Student: What is the target, and where does the binder sit?

Tutor: It is a bacterial mobilisation domain-containing protein from Vibrio, possibly just one domain of it. The site is a largely helical surface mixing hydrophobic and polar residues, which a 91-residue minibinder meets with its first and third helices. All structures and outcomes here are computed, not measured.

Student: Here is the target sequence: MTKEKREKTIKVRVTNSEFDAIEKRRGNYSMSNFMRNSALNIEMKEQPDIKLADPALIKNIASVGNLLNQIARVANLHAKAGYPIEVARLNIQIKSIENLMKKVVSDAC

And the starting binder, our first template: MTEMEKLIEKFKKAVKKTLKSMEKNGITQKPVIDDALELLELAGELMKAEEEGNYKDVIKYVEEMAPTFIRFLEHLREGMREVRRRRHHHH

Here is the predicted structure of the unmutated complex.
């Protein structure tokens, strides 16, 4: 189904206080979408967060994974002489952690 | 404080920051929260083993932390997908 083109432009002058009030009400909508929806009395639902992932959350997860891998590598260094099977298992798990963290970032996008 | 002890403290802080960030993002499912809490418990046991010089227990607890973190990541992926579904369905 083909949408009608939006070919007309409306220009409106507002005072500074009117602009501030419009900005506060607009929230995450673009000015064009907000003004059009308001004027047409179209119900405005909360616009989805356009960020696909929270950078702080991803950074914190990466820090946990990196620190666990560092802990595992220090433990492996101390264990080499006495616990070769455990060292081999930890190295596999370190690789699995690295791969899974890439998937976590991908899913967050 | 040893290098290992410093790493364990940083790890605990990072898990706590992650828990706070999960809450802010609406990721509150019990399995992922339980995994994060288990990581903190294991880090405490690991610190105790390191302070005691109990080399065998250090390896033991690190071996337990790895699969726990893997489960945490898997539950976190599921939790993130569930939160994104809710935001897109608006019900």
């Amino acid at each position: 189904m083909t949408k009608e083109k939006r070919e007309k432009t409306i220009k409106v002058r507002v005072t500074n206080s009117e602009f501030d009030a419009i900005e506060k009400r607009r929230g995450n909508y673009s000015m064009s979408n907000f003004m059009r929806n308001s004027a047409l009395n179209i119900e405005m639902k909360e616009q989805p967060d356009i960020k696909l992932a929270d950078p702080a959350l991803i950074k914190n997860i990466a820090s946990v994974g990196n620190l666990l891998n560092q802990i595992a590598r220090v433990a492996n260094l101390h264990a080499k002489a006495g616990y070769p099977i455990e060292v081999a298992r930890l190295n596999i798990q370190i690789k699995s952690i690295e791969n899974l963290m890439k998937k976590v970032v991908s899913d967050a996008c | 404080m040893t290098e290992m002890e410093k790493l364990i403290e940083k790890f605990k802080k990072a898990v706590k920051k992650t828990l706070k960030s999960m809450e802010k993002n609406g990721i509150t499912q019990k399995p992922v929260i339980d995994d994060a809490l288990e990581l903190l418990e294991l880090a405490g046991e690991l610190m105790k083993a390191e302070e005691e010089g109990n080399y065998k227990d250090v390896i033991k607890y690190v071996e337990e932390m790895a699969p726990t973190f893997i489960r945490f990541l898997e539950h976190l992926r599921e939790g993130m997908r569930e939160v994104r579904r809710r935001r897109h369905h608006h019900h």

Each mutant is compared with the template, the best design so far. What does K10E+E63L do?

Tutor: Binder Lys10 rests on target Leu67, while binder Glu63 touches target Glu86 and Leu90 and forms a salt bridge with Arg89. The mutant ranks about level. Both new side chains keep those neighbours, but the bridge is gone, a loss that hydrophobic packing may offset.

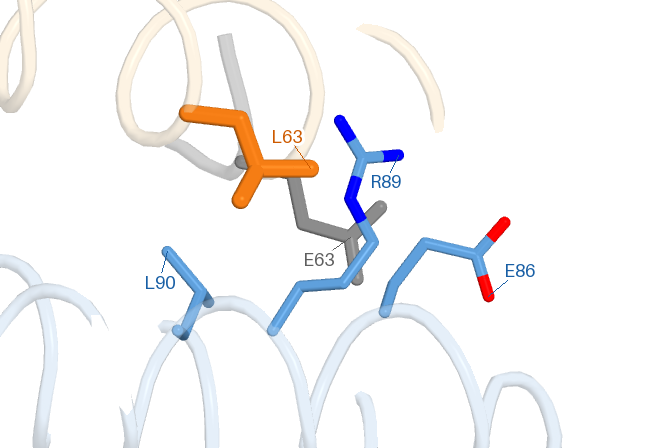
E63L is shown with the old side chain in gray, the new one in orange, and target Glu86, Arg89 and Leu90 in blue. Each close-up shows one of several predicted models, with close polar atoms joined by dashes; the text goes by what most predictions agree on, which may be fewer bonds.

Student: What about L73Q, in helix 3?

Tutor: Binder Leu73 lies against target Leu100 and Val104. The prediction hardly moves. Glutamine keeps only Val104, but new binder contacts with target Ile61 and Leu57 may compensate.

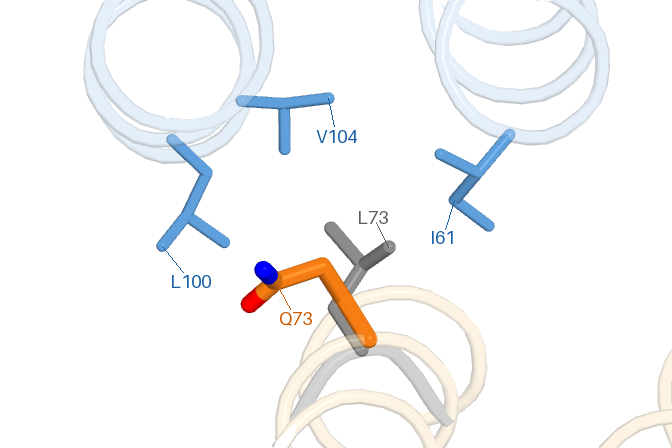
L73Q appears near target Ile61, Leu100 and Val104, with the old binder overlaid on the new pose.

Student: And K17S+R84M?

Tutor: Binder Lys17 has a backbone hydrogen bond to target Asn60, and binder Arg84 bonds to the backbone of target Asp107. Predicted binding is essentially unchanged. Serine keeps the first bond, which needs no particular side chain, while methionine trades the second for contact with target Leu52.

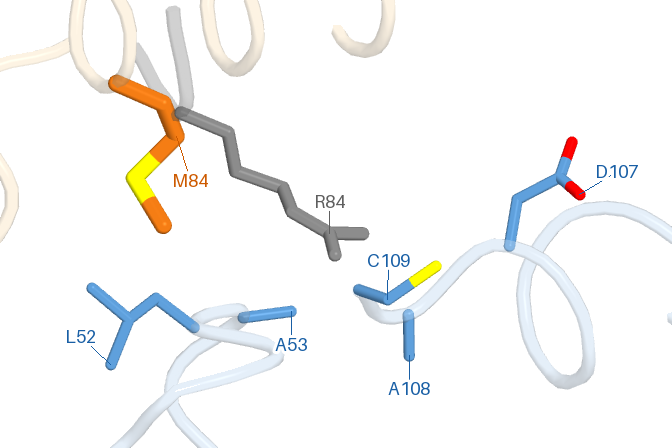
R84M is shown with target Leu52 and Asp107.

Student: How does L73V+R77P fare?

Tutor: Besides changing Leu73, it removes binder Arg77, which touches target Lys103 and Val104 and pairs with Asp107. It comes out roughly even. The pose shifts, with valine on target Leu100 and proline on target Ile50. Proline usually strains a helix, and the contacts don't explain why it is tolerated.

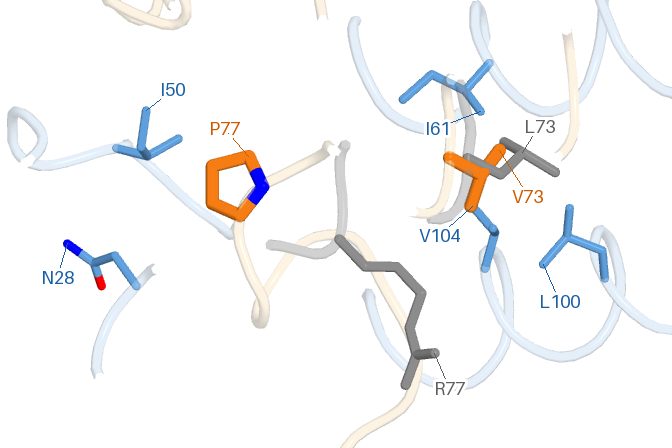
L73V+R77P appears near target Ile50, Leu100 and Val104, with the old binder overlaid on the new pose.

Student: What happens with Y55I+E63L?

Tutor: Binder Tyr55, in helix 3, touches target His78, Ala79 and Tyr83, hydrogen-bonding to the backbone of the first two. Binder Glu63 has its bridge to target Arg89. This mutant ranks higher and becomes the template. Isoleucine keeps Tyr83, the new leucine meets target Arg89 and Leu90, and binder Leu73 gains target Met101. Hydrophobic side chains may suit this patch. The earlier tie involving E63L hints that Y55I matters, but neither appears alone.

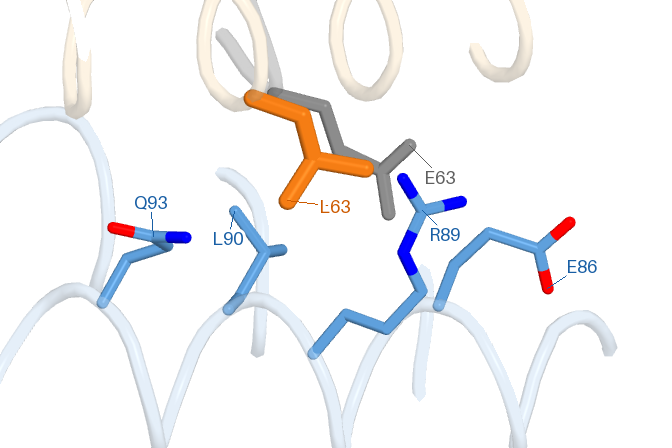
E63L is shown with target Glu86, Arg89, Leu90 and Gln93.

Student: And E3Q, in helix 1?

Tutor: Binder Glu3 only grazes target Val74. The ranking stays much the same. Glutamine is equally peripheral, which probably explains the tie, although binder Arg84 loses its bond to target Asp107.

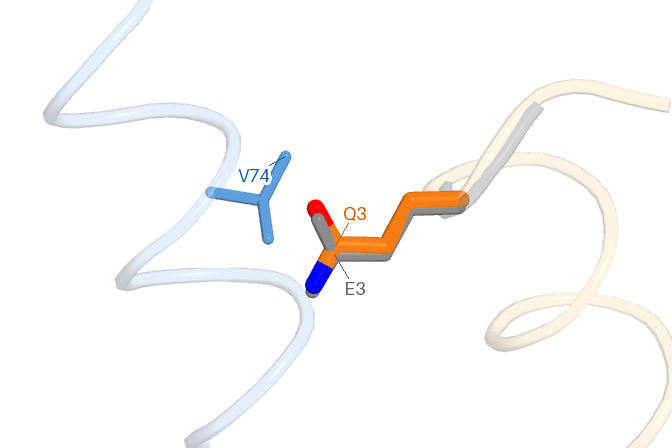
E3Q appears beside target Val74, with the old binder overlaid on the new pose.

Student: What does K17S do alone?

Tutor: Binder Lys17 still has its backbone bond to target Asn60, and replacing it leaves predicted binding similar. That bond survives. Binder Ser21 switches its own bond from Asn60 to the backbone of target Leu57, and binder Arg84 again releases target Asp107, apparently at little cost.

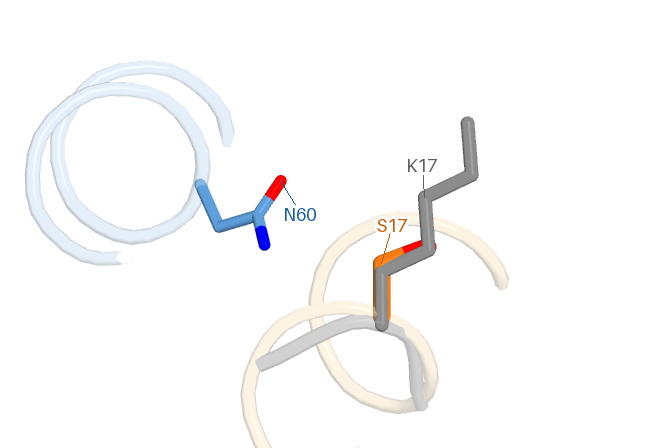
K17S appears beside target Asn60, with the old binder overlaid on the new pose.

Student: How about K17Y+R84K?

Tutor: Along with Lys17, this replaces binder Arg84, which in this template bonds to the backbone of target Asp107 and Ala108. The mutant is neither ahead nor behind. Tyrosine keeps the backbone bond to target Asn60, binder Ser21 loses its bond there, and lysine settles against target Leu52. The side chain at binder position 17 seems to matter little.

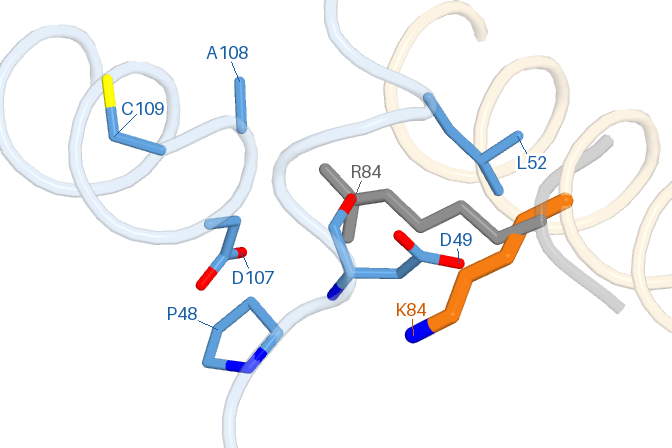
R84K is shown with target Leu52, Asp107 and Ala108.

Student: What comes of M4F+I59H?

Tutor: Binder Met4 covers target Ile71, Val74 and Ala75, and binder Ile59 meets target Ala79, Tyr83 and Glu86. The prediction is a near tie. Phenylalanine loses Ala75. Histidine leaves Tyr83 but reaches target Ala75 and Leu90 and hydrogen-bonds to Asn76, while binder Ile55 also leaves Tyr83. Gains and losses may cancel.

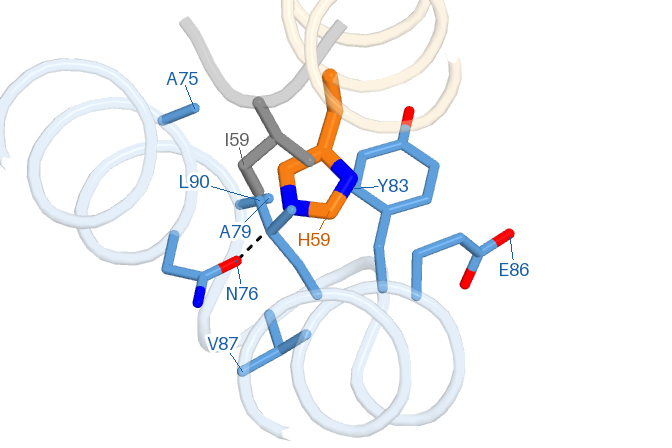
I59H is shown with target Ala75, Asn76, Tyr83 and Leu90.

Student: And K10H+R84K?

Tutor: Binder Lys10 leans on target Leu67, and binder Arg84 holds the target backbone at Asp107 and Ala108. This ranks alongside the template. Histidine keeps Leu67 and lysine keeps the Asp107 bond, so the Ala108 contact looks dispensable.

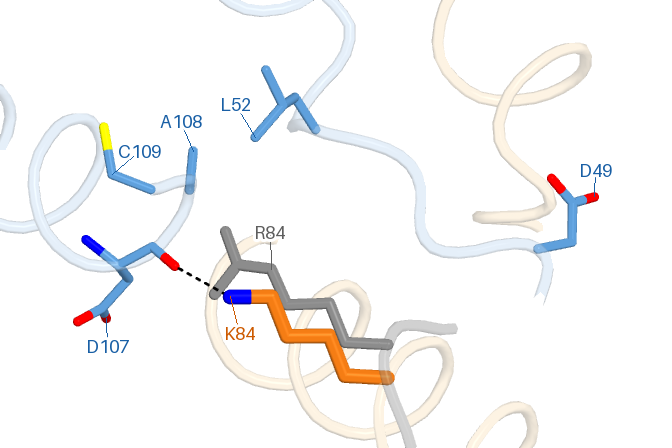
R84K is drawn with target Asp107 and Ala108.

Student: What does I59M+I70N do?

Tutor: Binder Ile59 sits against target Ala79, Tyr83 and Glu86, and binder Ile70 against target Leu100. The pair is predicted to strengthen binding and is carried into the template. Methionine gives up Tyr83 and spans target Ala75, Ala79, Glu86, Val87 and Leu90. Asparagine keeps Leu100 and adds a hydrogen bond to target Ser96. The flexible methionine may fill the space between the target's helices better, and asparagine may suit its polar neighbour, but the credit can't be divided.

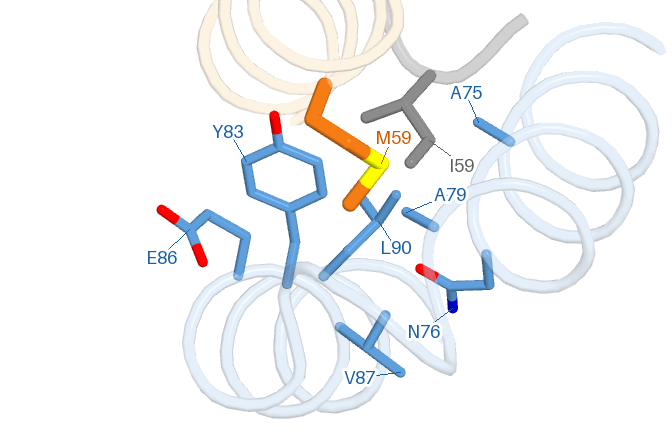
I59M is shown with target Ala75, Ala79, Glu86, Val87 and Leu90.

Student: How does F11D+R81L compare?

Tutor: Binder Phe11, in helix 1, nestles among target Val64, Leu67, Leu68 and Ile71, while binder Arg81 forms a salt bridge with target Asp107. The mutant comes out behind in the prediction. Aspartate reaches only Leu67 and Ile71, and leucine finds no lasting target partner. A small, charged group on a hydrophobic patch is a likely cost, though the lost bridge may contribute.

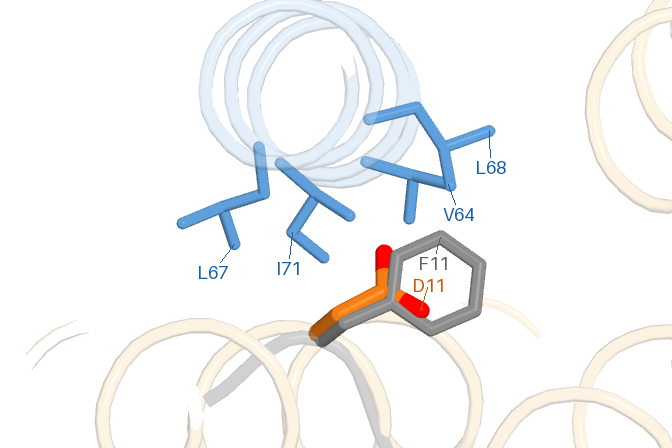
F11D is shown with target Val64, Leu67, Leu68 and Ile71.

Student: What about A14F+V58M?

Tutor: Binder Ala14 touches target Ser63 and Val64, and binder Val58 just brushes target Ala75. Predicted binding holds steady. Phenylalanine lies across target Asn60, Ser63 and Leu67, and methionine meets target Ala75 and His78. Extra bulk seems to fit here without adding much.

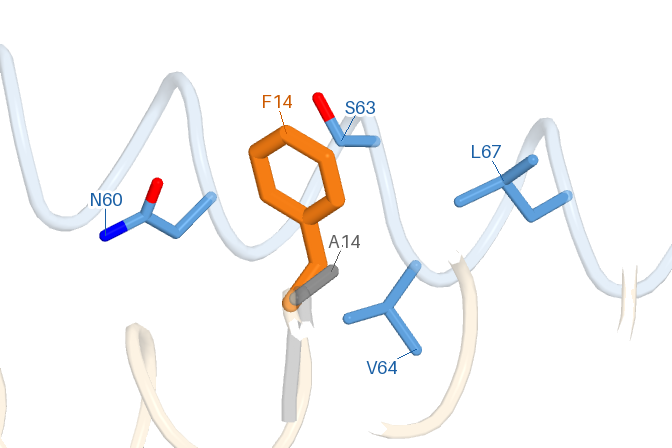
A14F is shown with target Asn60, Ser63, Val64 and Leu67.

Student: And I8F+V62I?

Tutor: Binder Ile8 has only a glancing contact with target Ile71, whereas binder Val62 fits against target Ile71, Ala72 and Leu90. These substitutions are predicted to weaken binding. Phenylalanine now rests on Ile71 and isoleucine keeps valine's partners, but binder Leu73 and Glu74 lose target Met101 and Leu100, respectively. Added bulk around Ile71 may lever helix 3 away, and either substitution could be responsible.

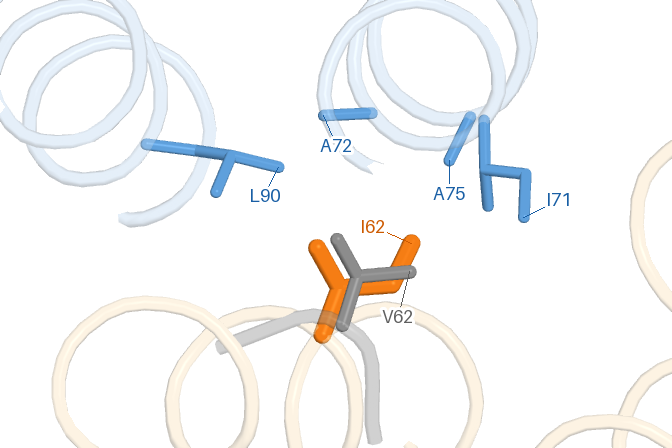
V62I is shown with target Ile71, Ala72, Ala75 and Leu90.

Student: What happens with R85K?

Tutor: Binder Arg85, late in helix 3, has no persistent contact with the target. The ranking is about the same. Lysine has none either and preserves the charge, so the interface probably changes little.

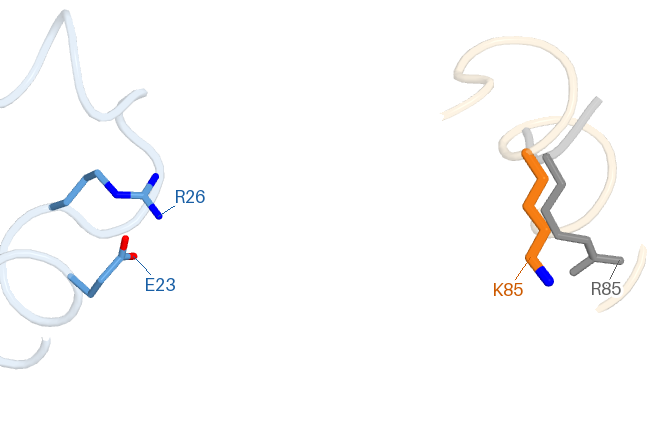
R85K is shown with target Glu23 and Arg26.

Student: And P67S?

Tutor: Binder Pro67, within helix 3, only skims target Gln93. The mutant comes out ahead in the prediction and becomes the template. Serine's contact is just as light, but binder Asn70 gains a hydrogen bond to the backbone of Gln93. Binder Arg77 also approaches the like-charged target Lys103, and binder Phe69 loses target Met101. The benefit is plausibly indirect: replacing proline restores a backbone NH and may let the helix sit better.

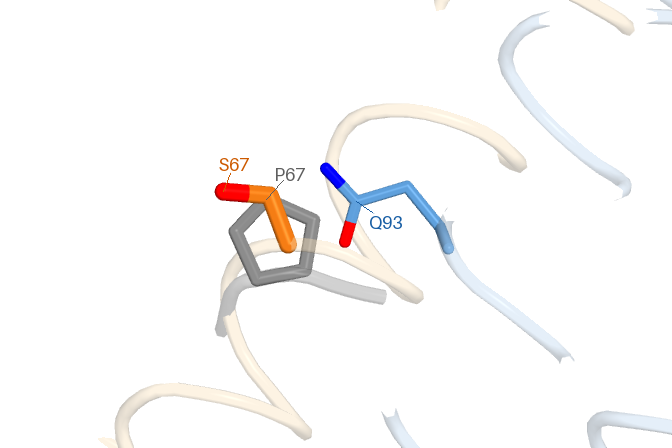
P67S is shown beside target Gln93.

Student: Which design is best overall?

Tutor: The one carrying Y55I+I59M+E63L+P67S+I70N, which ranks far higher than the start and has a confidently predicted interface.

Its sequence is: MTEMEKLIEKFKKAVKKTLKSMEKNGITQKPVIDDALELLELAGELMKAEEEGNIKDVMKYVLEMASTFNRFLEHLREGMREVRRRRHHHH

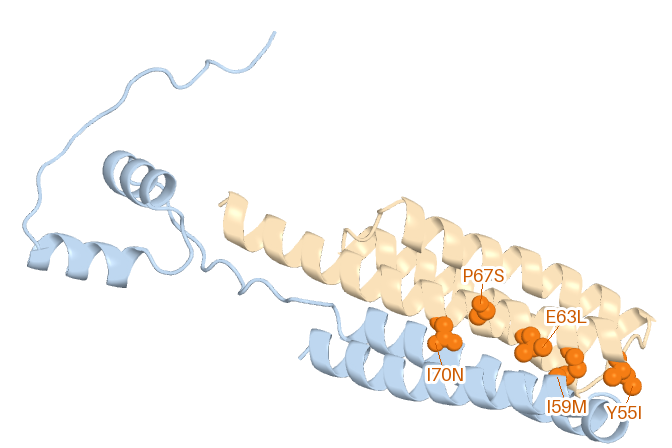
The final complex has the target in pale blue and the binder in pale orange, with side chains that differ from the start as orange spheres.

Student: So what does this target want from a binder?

Tutor: The predictions favor a hydrophobic face across two helices. Binder Phe11 and Phe69 cover target Val64 and Leu68, with Met4 and a compact Val62 on target Ile71. Aliphatic side chains at binder positions 55, 59 and 63 suit the target stretch from Ala75 to Leu90. The preferred design also has a small polar residue, asparagine, at position 70, bonding to target Gln93 and Ser96. Several of these preferences rest on paired substitutions, and the role of Phe69 on contacts alone.

Binder positions 3, 10, 17, 84 and 85 appear tolerant. The predictions argue against proline at position 67 and, less separably, against a charge at 11 combined with losing Arg81, or enlarging 8 and 62 together.